Reading mutations in a minibinder against Kunitz-type protease inhibitor 1

The target is the MANSC domain of human Kunitz-type protease inhibitor 1.

Target sequence: GVPGFVLDTNASVSNGATFLESPTVRRGWDCVRACCTTQNCNLALVELQPDRGEDAIAACFLINCLYEQNFVCKFAPREGFINY

Starting binder: SEEEDRIVEEYFRLGMEGLQRLIKNIKTEDDELEALYFMAFMIVMLRGEIEEIGLSEELVQKEKSKFREVLEKLPRFREILEEEYLELFEFLLS

Here is the predicted structure of the unmutated complex.
């Protein structure tokens, strides 16, 4: 596998990031597609399902990381991370 | 497919806009690290999309080239990033 990063959700929201939507989709690709069609979305956060043989995901979150012209999202290495 | 390539191009265009804003506002090493982490996140997604949906090699090389240009503006990345994350950036250089 690839080393993963996760969004530090608490820090990001504290800095001004906005949680936009959580659509129900099957694949990480579908989450990316949803972000591209959602106004103000610039981050597609995908939670993977462990132990799945196909690339089904557990959740998809669409996030706006821009606040007052700054990118405010924070990332943390590894634990609890979403892996593409 | 061409539709999938177009959607990915748009997503990475939006991500690149965010990355450029991070770089424009770098004032501290912590700011530089956050830009590097965001870039690493984008690279992980690019690699995942290649495997998942079979993006064209032309698109992949185009997006990698854009990230390489940005990385040249962050010359301390080897000093700042942990070794395991440097493998992601080697993907850009390959």
């Amino acid at each position: 596998g690839v080393p993963g990063f996760v969004l530090d959700t608490n820090a990001s929201v504290s800095n001004g990031a906005t949680f936009l939507e959580s659509p129900t989709v099957r694949r990480g690709w579908d989450c990316v597609r949803a972000c591209c069609t959602t106004q103000n979305c610039n981050l597609a956060l995908v939670e993977l399902q462990p132990d799945r043989g196909e690339d089904a995901i557990a959740a998809c979150f669409l996030i706006n990381c821009l606040y007052e012209q700054n990118f405010v999202c924070k990332f943390a290495p590894r634990e609890g991370f979403i892996n593409y | 497919s061409e539709e999938e390539d177009r959607i990915v191009e748009e997503y990475f265009r939006l991500g690149m806009e965010g990355l450029q804003r991070l770089i424009k506002n770098i004032k501290t090493e912590d700011d530089e690290l956050e830009a590097l982490y965001f870039m690493a996140f984008m690279i992980v997604m690019l690699r995942g999309e290649i495997e998942e949906i079979g993006l064209s090699e032309e698109l992949v090389q185009k997006e990698k080239s854009k990230f390489r240009e940005v990385l040249e503006k962050l010359p301390r990345f080897r000093e700042i990033l942990e070794e395991e994350y440097l493998e992601l950036f080697e993907f850009l250089l390959s």

All structures and binding changes here are a computer model's predictions, not experimental observations.

Problem 1. The starting binder is the first working design. What does A40Y, in its helix 2, do?

Solution. Predicted binding is improved, and this mutant becomes the working design. Like the alanine, Tyr40 rests against target Phe5, perhaps offering it more surface. Other contacts shift too: binder Phe41 reaches Phe5, and binder Glu52 hydrogen-bonds to the backbone of target Gly28, so the benefit may be partly indirect.

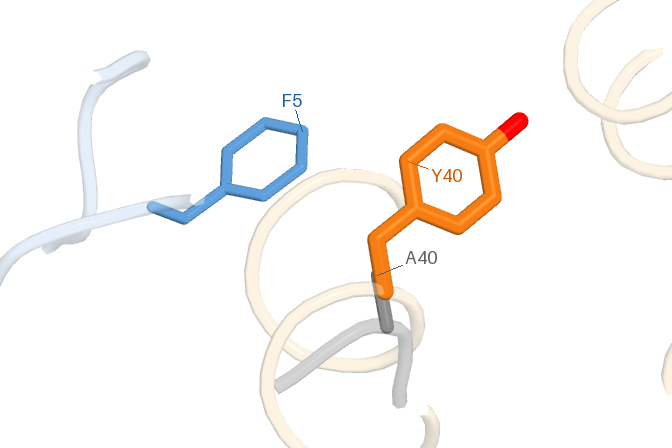
A40Y beside target Phe5, with the old side chain gray, the new one orange and the target blue. In every panel, a dashed line is a polar contact in that particular model; the description keeps to bonds found in a majority of the models.

Problem 2. How does Y11M, in helix 1, fare?

Solution. Predicted binding is sharply reduced. Binder Tyr11 nestles among target Val32, Cys35, Cys36, Leu43 and Ala44, and hydrogen-bonds to the Ala44 backbone. The mutant cannot be placed reliably on the target. Methionine is hydrophobic, but it probably replaces neither the ring's shape nor the hydroxyl's bond.

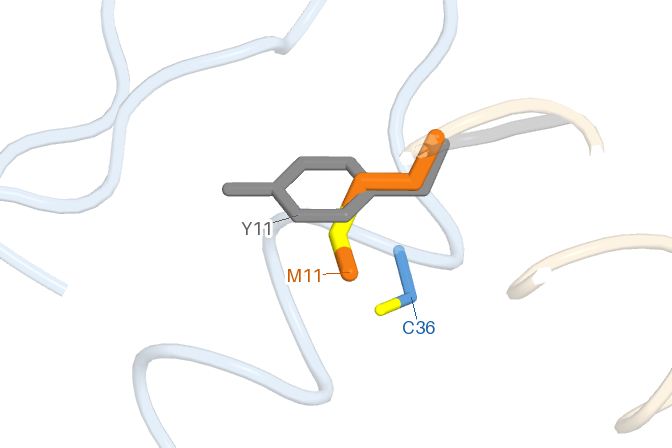
Y11M near target Cys36, with the old binder laid onto the new pose.

Problem 3. What follows from G18V/Y85Q, in helix 1 and a loop?

Solution. The calculation strongly disfavors the pair. Binder Gly18 only grazes target Phe71, while binder Tyr85 lies against target Phe5. The mutant's position is uncertain. Valine might crowd a tight spot, or glutamine might give up useful aromatic packing, but the effects cannot be separated.

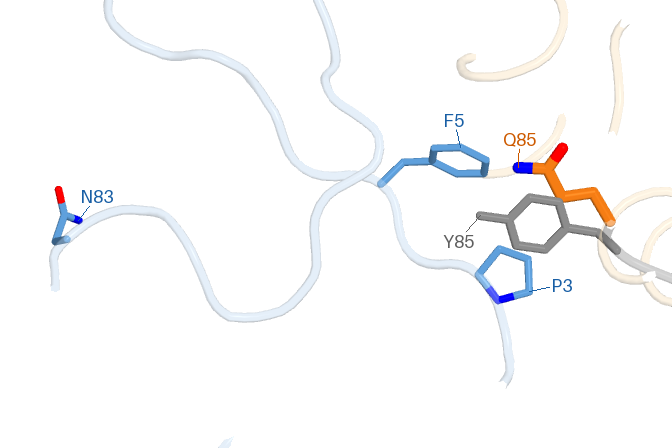
Y85Q with target Pro3, Phe5 and Asn83.

Problem 4. L14T/Y37F changes helices 1 and 2. What happens?

Solution. By the model, this mutant is far less likely to bind. Binder Leu14 just brushes target Cys41, and binder Tyr37 meets target Phe5, Phe75 and Pro77. No dependable arrangement emerges afterward. Threonine suits a helix less well than leucine, and phenylalanine lacks tyrosine's hydroxyl; either could matter.

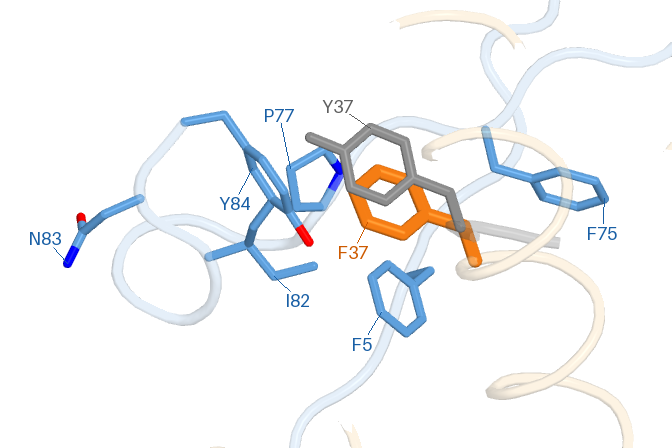
Y37F among target residues including Phe5, Phe75 and Pro77.

Problem 5. What is the effect of Y11V?

Solution. It is predicted to destabilize the complex severely, leaving no trustworthy docking. Valine is probably too short to reach from target Val32 and Cys36 across to Leu43 and Ala44 as tyrosine does, and its side chain cannot hydrogen-bond.

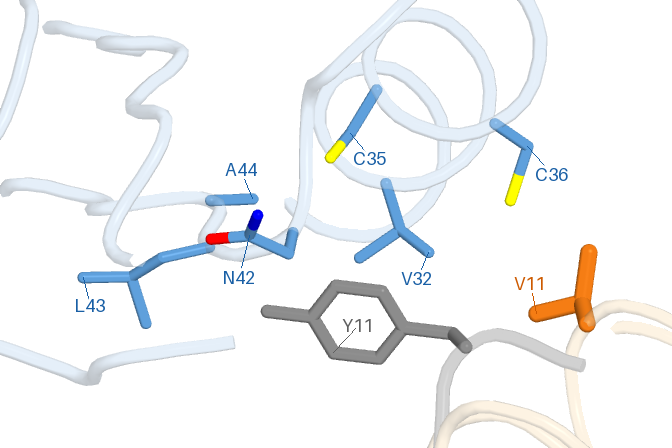
Y11V with target Val32, Cys35, Cys36, Asn42, Leu43 and Ala44.

Problem 6. How does E49F, in helix 2, compare with the working design?

Solution. Predicted binding is reduced. Binder Glu49 lies against target Trp29, and with phenylalanine the model cannot settle on a placement. A ring beside tryptophan is chemically reasonable, but this one may be too bulky or rigid for the space.

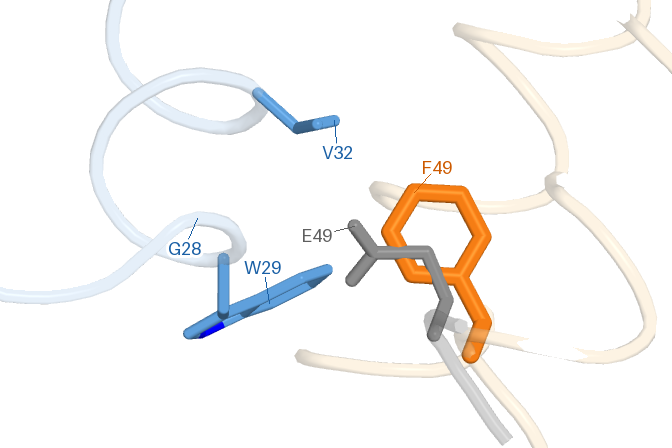
E49F with target Gly28, Trp29 and Val32.

Problem 7. What does Y11V/L22V, both in helix 1, produce?

Solution. The mutant is heavily disfavored by the calculation, and its contacts are unclear. It shortens both Tyr11 and Leu22, the latter a partner of target Phe71. Because Y11V alone already causes a large predicted loss, little can be learned about L22V.

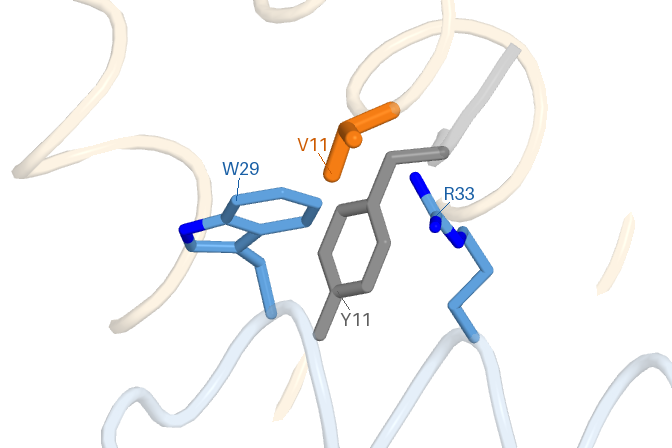
Y11V near target Trp29 and Arg33, with the old binder laid onto the new pose.

Problem 8. What about Y11S/G48E?

Solution. Predicted binding is greatly reduced, with no well-defined complex. Serine keeps a hydroxyl but probably cannot carry it as far as target Ala44, or fill the ring's space. Binder Gly48, in helix 2, has no consistent target partner, and the glutamate's share of the loss is unknown.

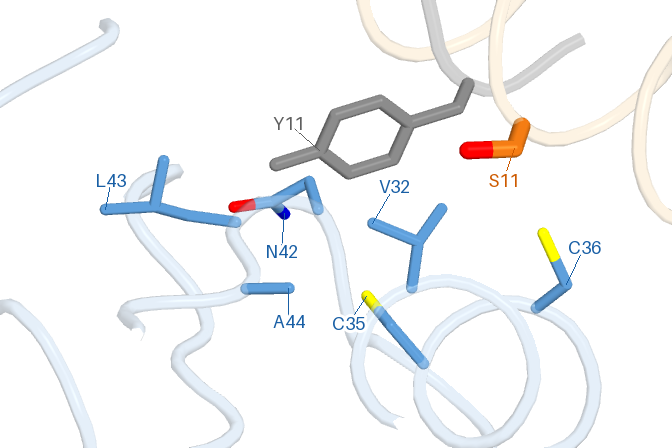
Y11S among target residues including Val32, Cys36 and Ala44.

Problem 9. Y11F/R47Y removes a hydroxyl from helix 1 and adds a ring to helix 2. What results?

Solution. The model finds this mutant much less likely to bind and cannot position it securely. Phenylalanine cannot make Tyr11's bond to target Ala44, which hints that the hydroxyl matters. However, binder Arg47 touches target Val2, and replacing it could also be responsible.

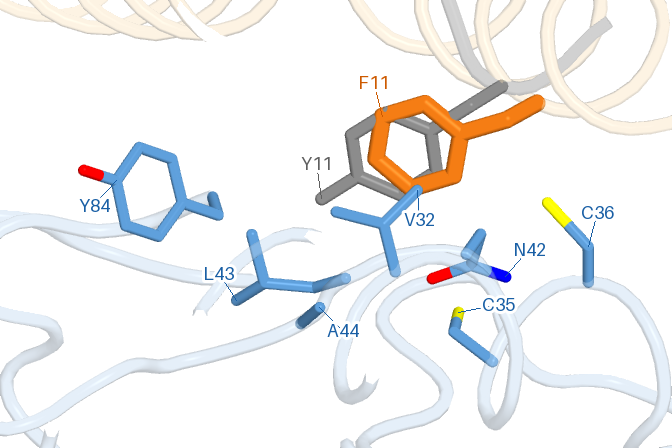
Y11F among target residues including Val32, Leu43 and Ala44.

Problem 10. E34N/E49L replaces two glutamates in helix 2. How does it fare?

Solution. Predicted binding is greatly improved, and both mutations join A40Y in the working design. Binder Asn34 keeps the glutamate's contact with target Lys74 and adds hydrogen bonds to the backbone of target Cys73 and Phe75. An amide can both donate and accept, which suits exposed backbone.

Binder Leu49 keeps the contact with target Trp29 and extends to Val32; leucine may fit this hydrophobic patch where phenylalanine does not. Binder Phe41 also trades target Leu43 for Val6 and Leu45. Neither mutation is tested alone, so the credit belongs to the pair.

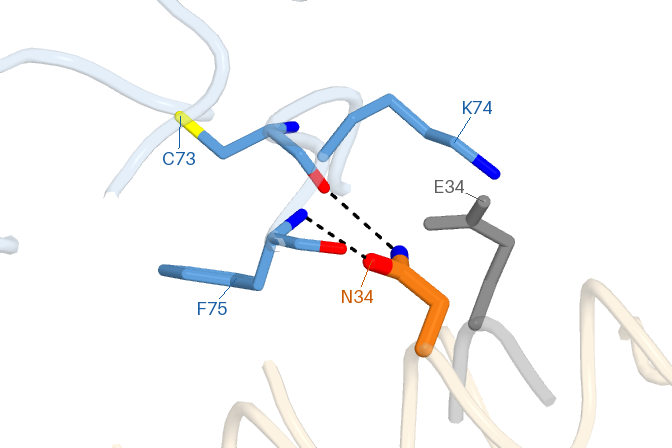
E34N with target Cys73, Lys74 and Phe75.

Problem 11. What does G48V do in helix 2?

Solution. Predicted binding is essentially unchanged, so the working design keeps Gly48, whose backbone now hydrogen-bonds to target Tyr84. Valine instead touches target Leu48. Any gain may be offset as binder Glu51 nears the similarly charged target Glu54 and binder Asn25 loses its bond to target Asn70.

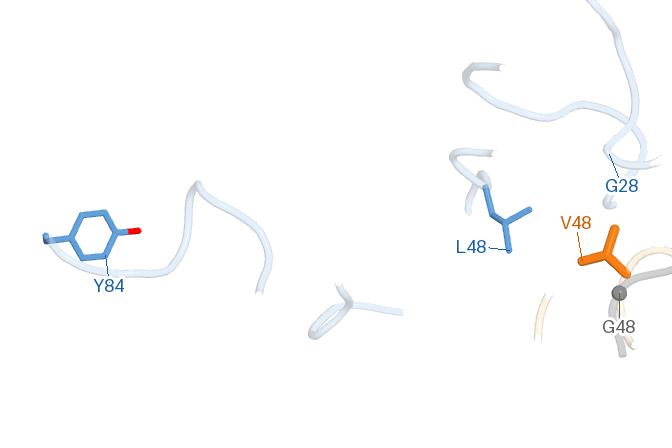
G48V with target Gly28, Leu48 and Tyr84.

Problem 12. How does Y11M behave in the current working design?

Solution. Again it is predicted to destabilize the complex greatly, but this time the contacts can be read. Methionine still touches target Val32, Cys35 and Cys36, yet loses Leu43, Ala44 and the backbone hydrogen bond. This supports the inference that tyrosine matters because it bridges the target's helix and strand.

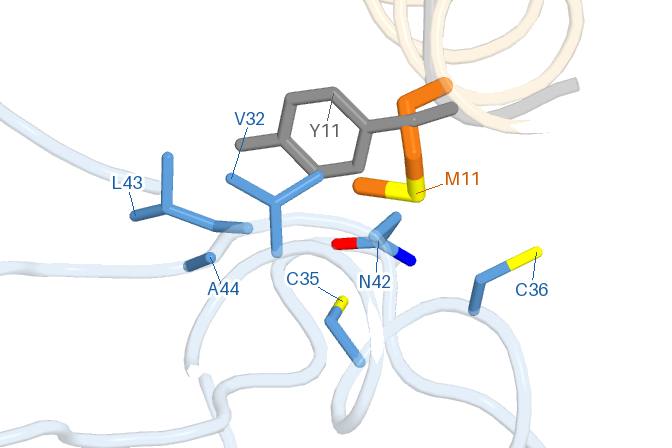
Y11M with target Val32, Cys35, Cys36, Asn42, Leu43 and Ala44.

Problem 13. What comes of I7Q/E87L, in helices 1 and 5?

Solution. The calculation shows no real preference, and neither mutation is kept. Binder Gln7 retains isoleucine's contacts with target Trp29 and Arg33 but loses Cys36. Binder Glu87 only skims target Gly1 and Val2, and leucine finds no lasting partner. Both positions seem tolerant, unless opposite effects cancel.

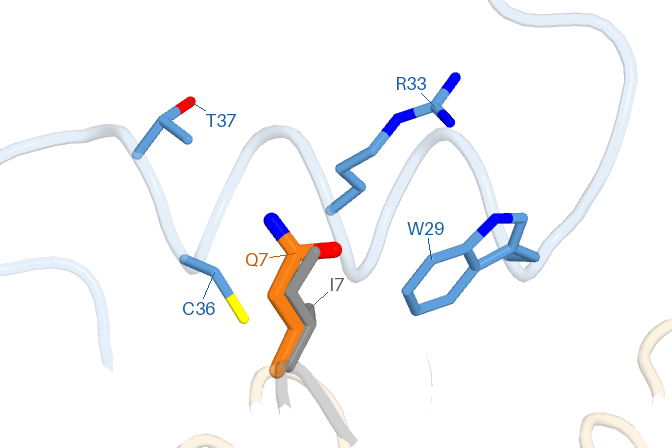
I7Q with target Trp29, Arg33, Cys36 and Thr37.

Problem 14. Y40A/L88I restores an alanine in helix 2 and alters helix 5. What happens?

Solution. The pair is predicted to stabilize the complex and is carried forward. Binder Ala40 still touches target Phe5, and binder residue 88 switches from target Val2 to Phe5. Binder Arg21 also gains target Leu66 and Phe71. Isoleucine may cover Phe5 well enough to make the earlier tyrosine dispensable, though its effect is not isolated.

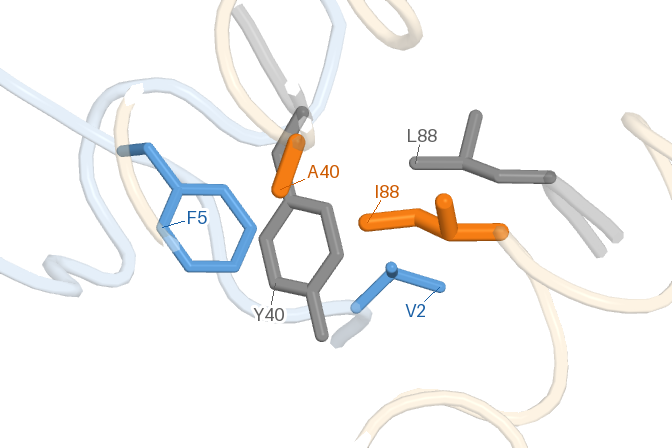
Y40A/L88I with target Val2 and Phe5.

Problem 15. What is the effect of E52W, in helix 2?

Solution. Predicted binding stays about level, and Glu52 remains. The glutamate lies against target Arg27, Trp29 and Tyr84, hydrogen-bonding to Tyr84 and to the backbone of Gly28 and Trp29. Tryptophan gives up those bonds and spreads over target Gly28, Trp29, Asp55 and Tyr84, apparently an even trade.

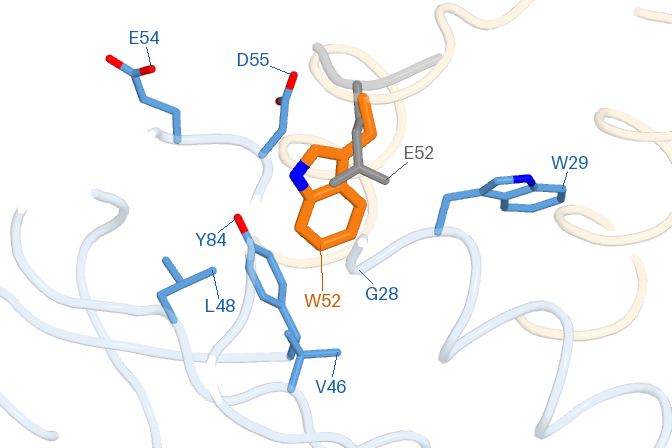
E52W among target residues including Gly28, Trp29, Asp55 and Tyr84.

Problem 16. How does Y37L/I53M, both in helix 2, compare?

Solution. The calculation disfavors it. Binder Tyr37 spans target Phe5, Phe75, Ala76 and Pro77, whereas leucine reaches only Phe75 and Ala76. Binder residue 53 stays on target Trp29. The missing ring is a plausible cause, but methionine may contribute, and binder Arg21 also loses target Leu66 and Phe71.

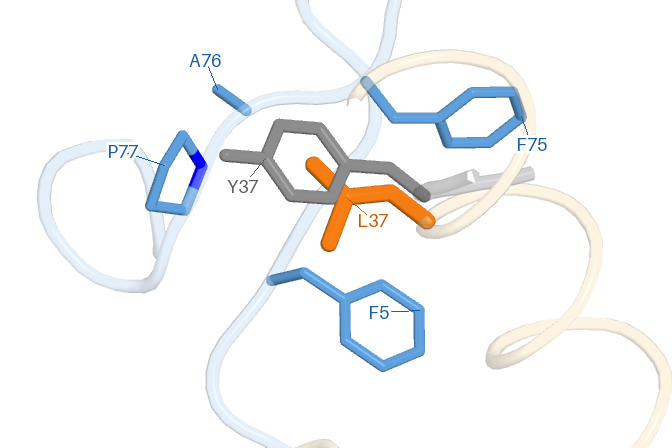
Y37L with target Phe5, Phe75, Ala76 and Pro77.

Problem 17. R21S/I53V shortens side chains in helices 1 and 2. What results?

Solution. By the model, the mutant is about as likely to bind, and it is not adopted. Binder Arg21 lies along target Leu66 and Phe71 and bonds to the Gln69 backbone; serine bonds to the Phe71 backbone instead, which may compensate. Binder Val53 preserves the contact with target Trp29.

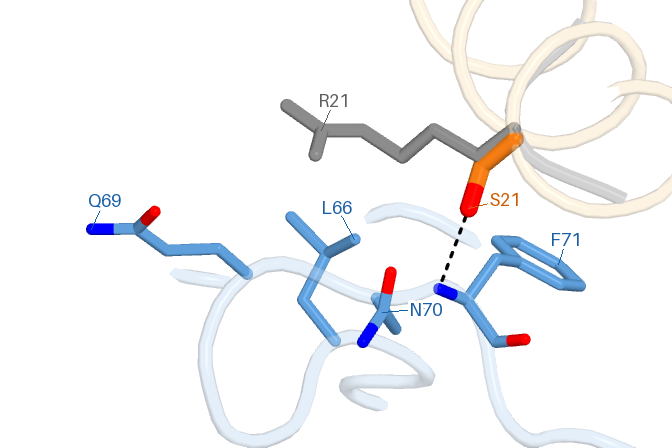
R21S with target Leu66, Gln69, Asn70 and Phe71.

The best design overall is the mutant from Problem 14. It differs from the start by E34N/E49L/L88I, with much improved predicted binding and a confidently modelled interface.

Final sequence: SEEEDRIVEEYFRLGMEGLQRLIKNIKTEDDELNALYFMAFMIVMLRGLIEEIGLSEELVQKEKSKFREVLEKLPRFREILEEEYLEIFEFLLS

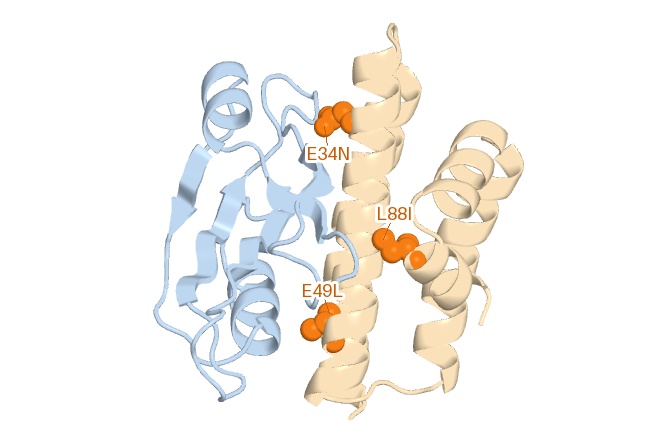
The final complex, with the target pale blue, the binder pale orange and the E34N/E49L/L88I side chains as orange spheres.

Above all, the predictions favor tyrosine at binder position 11, with its ring between the target's helix and strand and a hydrogen bond to the Ala44 backbone. They also favor aromatic cover for target Phe5 and Phe75, supplied by binder Tyr37, Phe38, Phe41 and Tyr85, although Phe38 and Phe41 are never varied. Beside Phe5, a small binder Ala40 suffices when paired with Ile88. A backbone-bonding amide at binder position 34 is favored together with leucine at 49, against target Trp29 and Val32.

Binder positions 7, 21, 48, 52, 53 and 87 accept some substitutions with little predicted change. The calculations argue against replacing Tyr11 or putting phenylalanine at 49 and, less certainly because the mutations come in pairs, against replacing Tyr37 or Tyr85.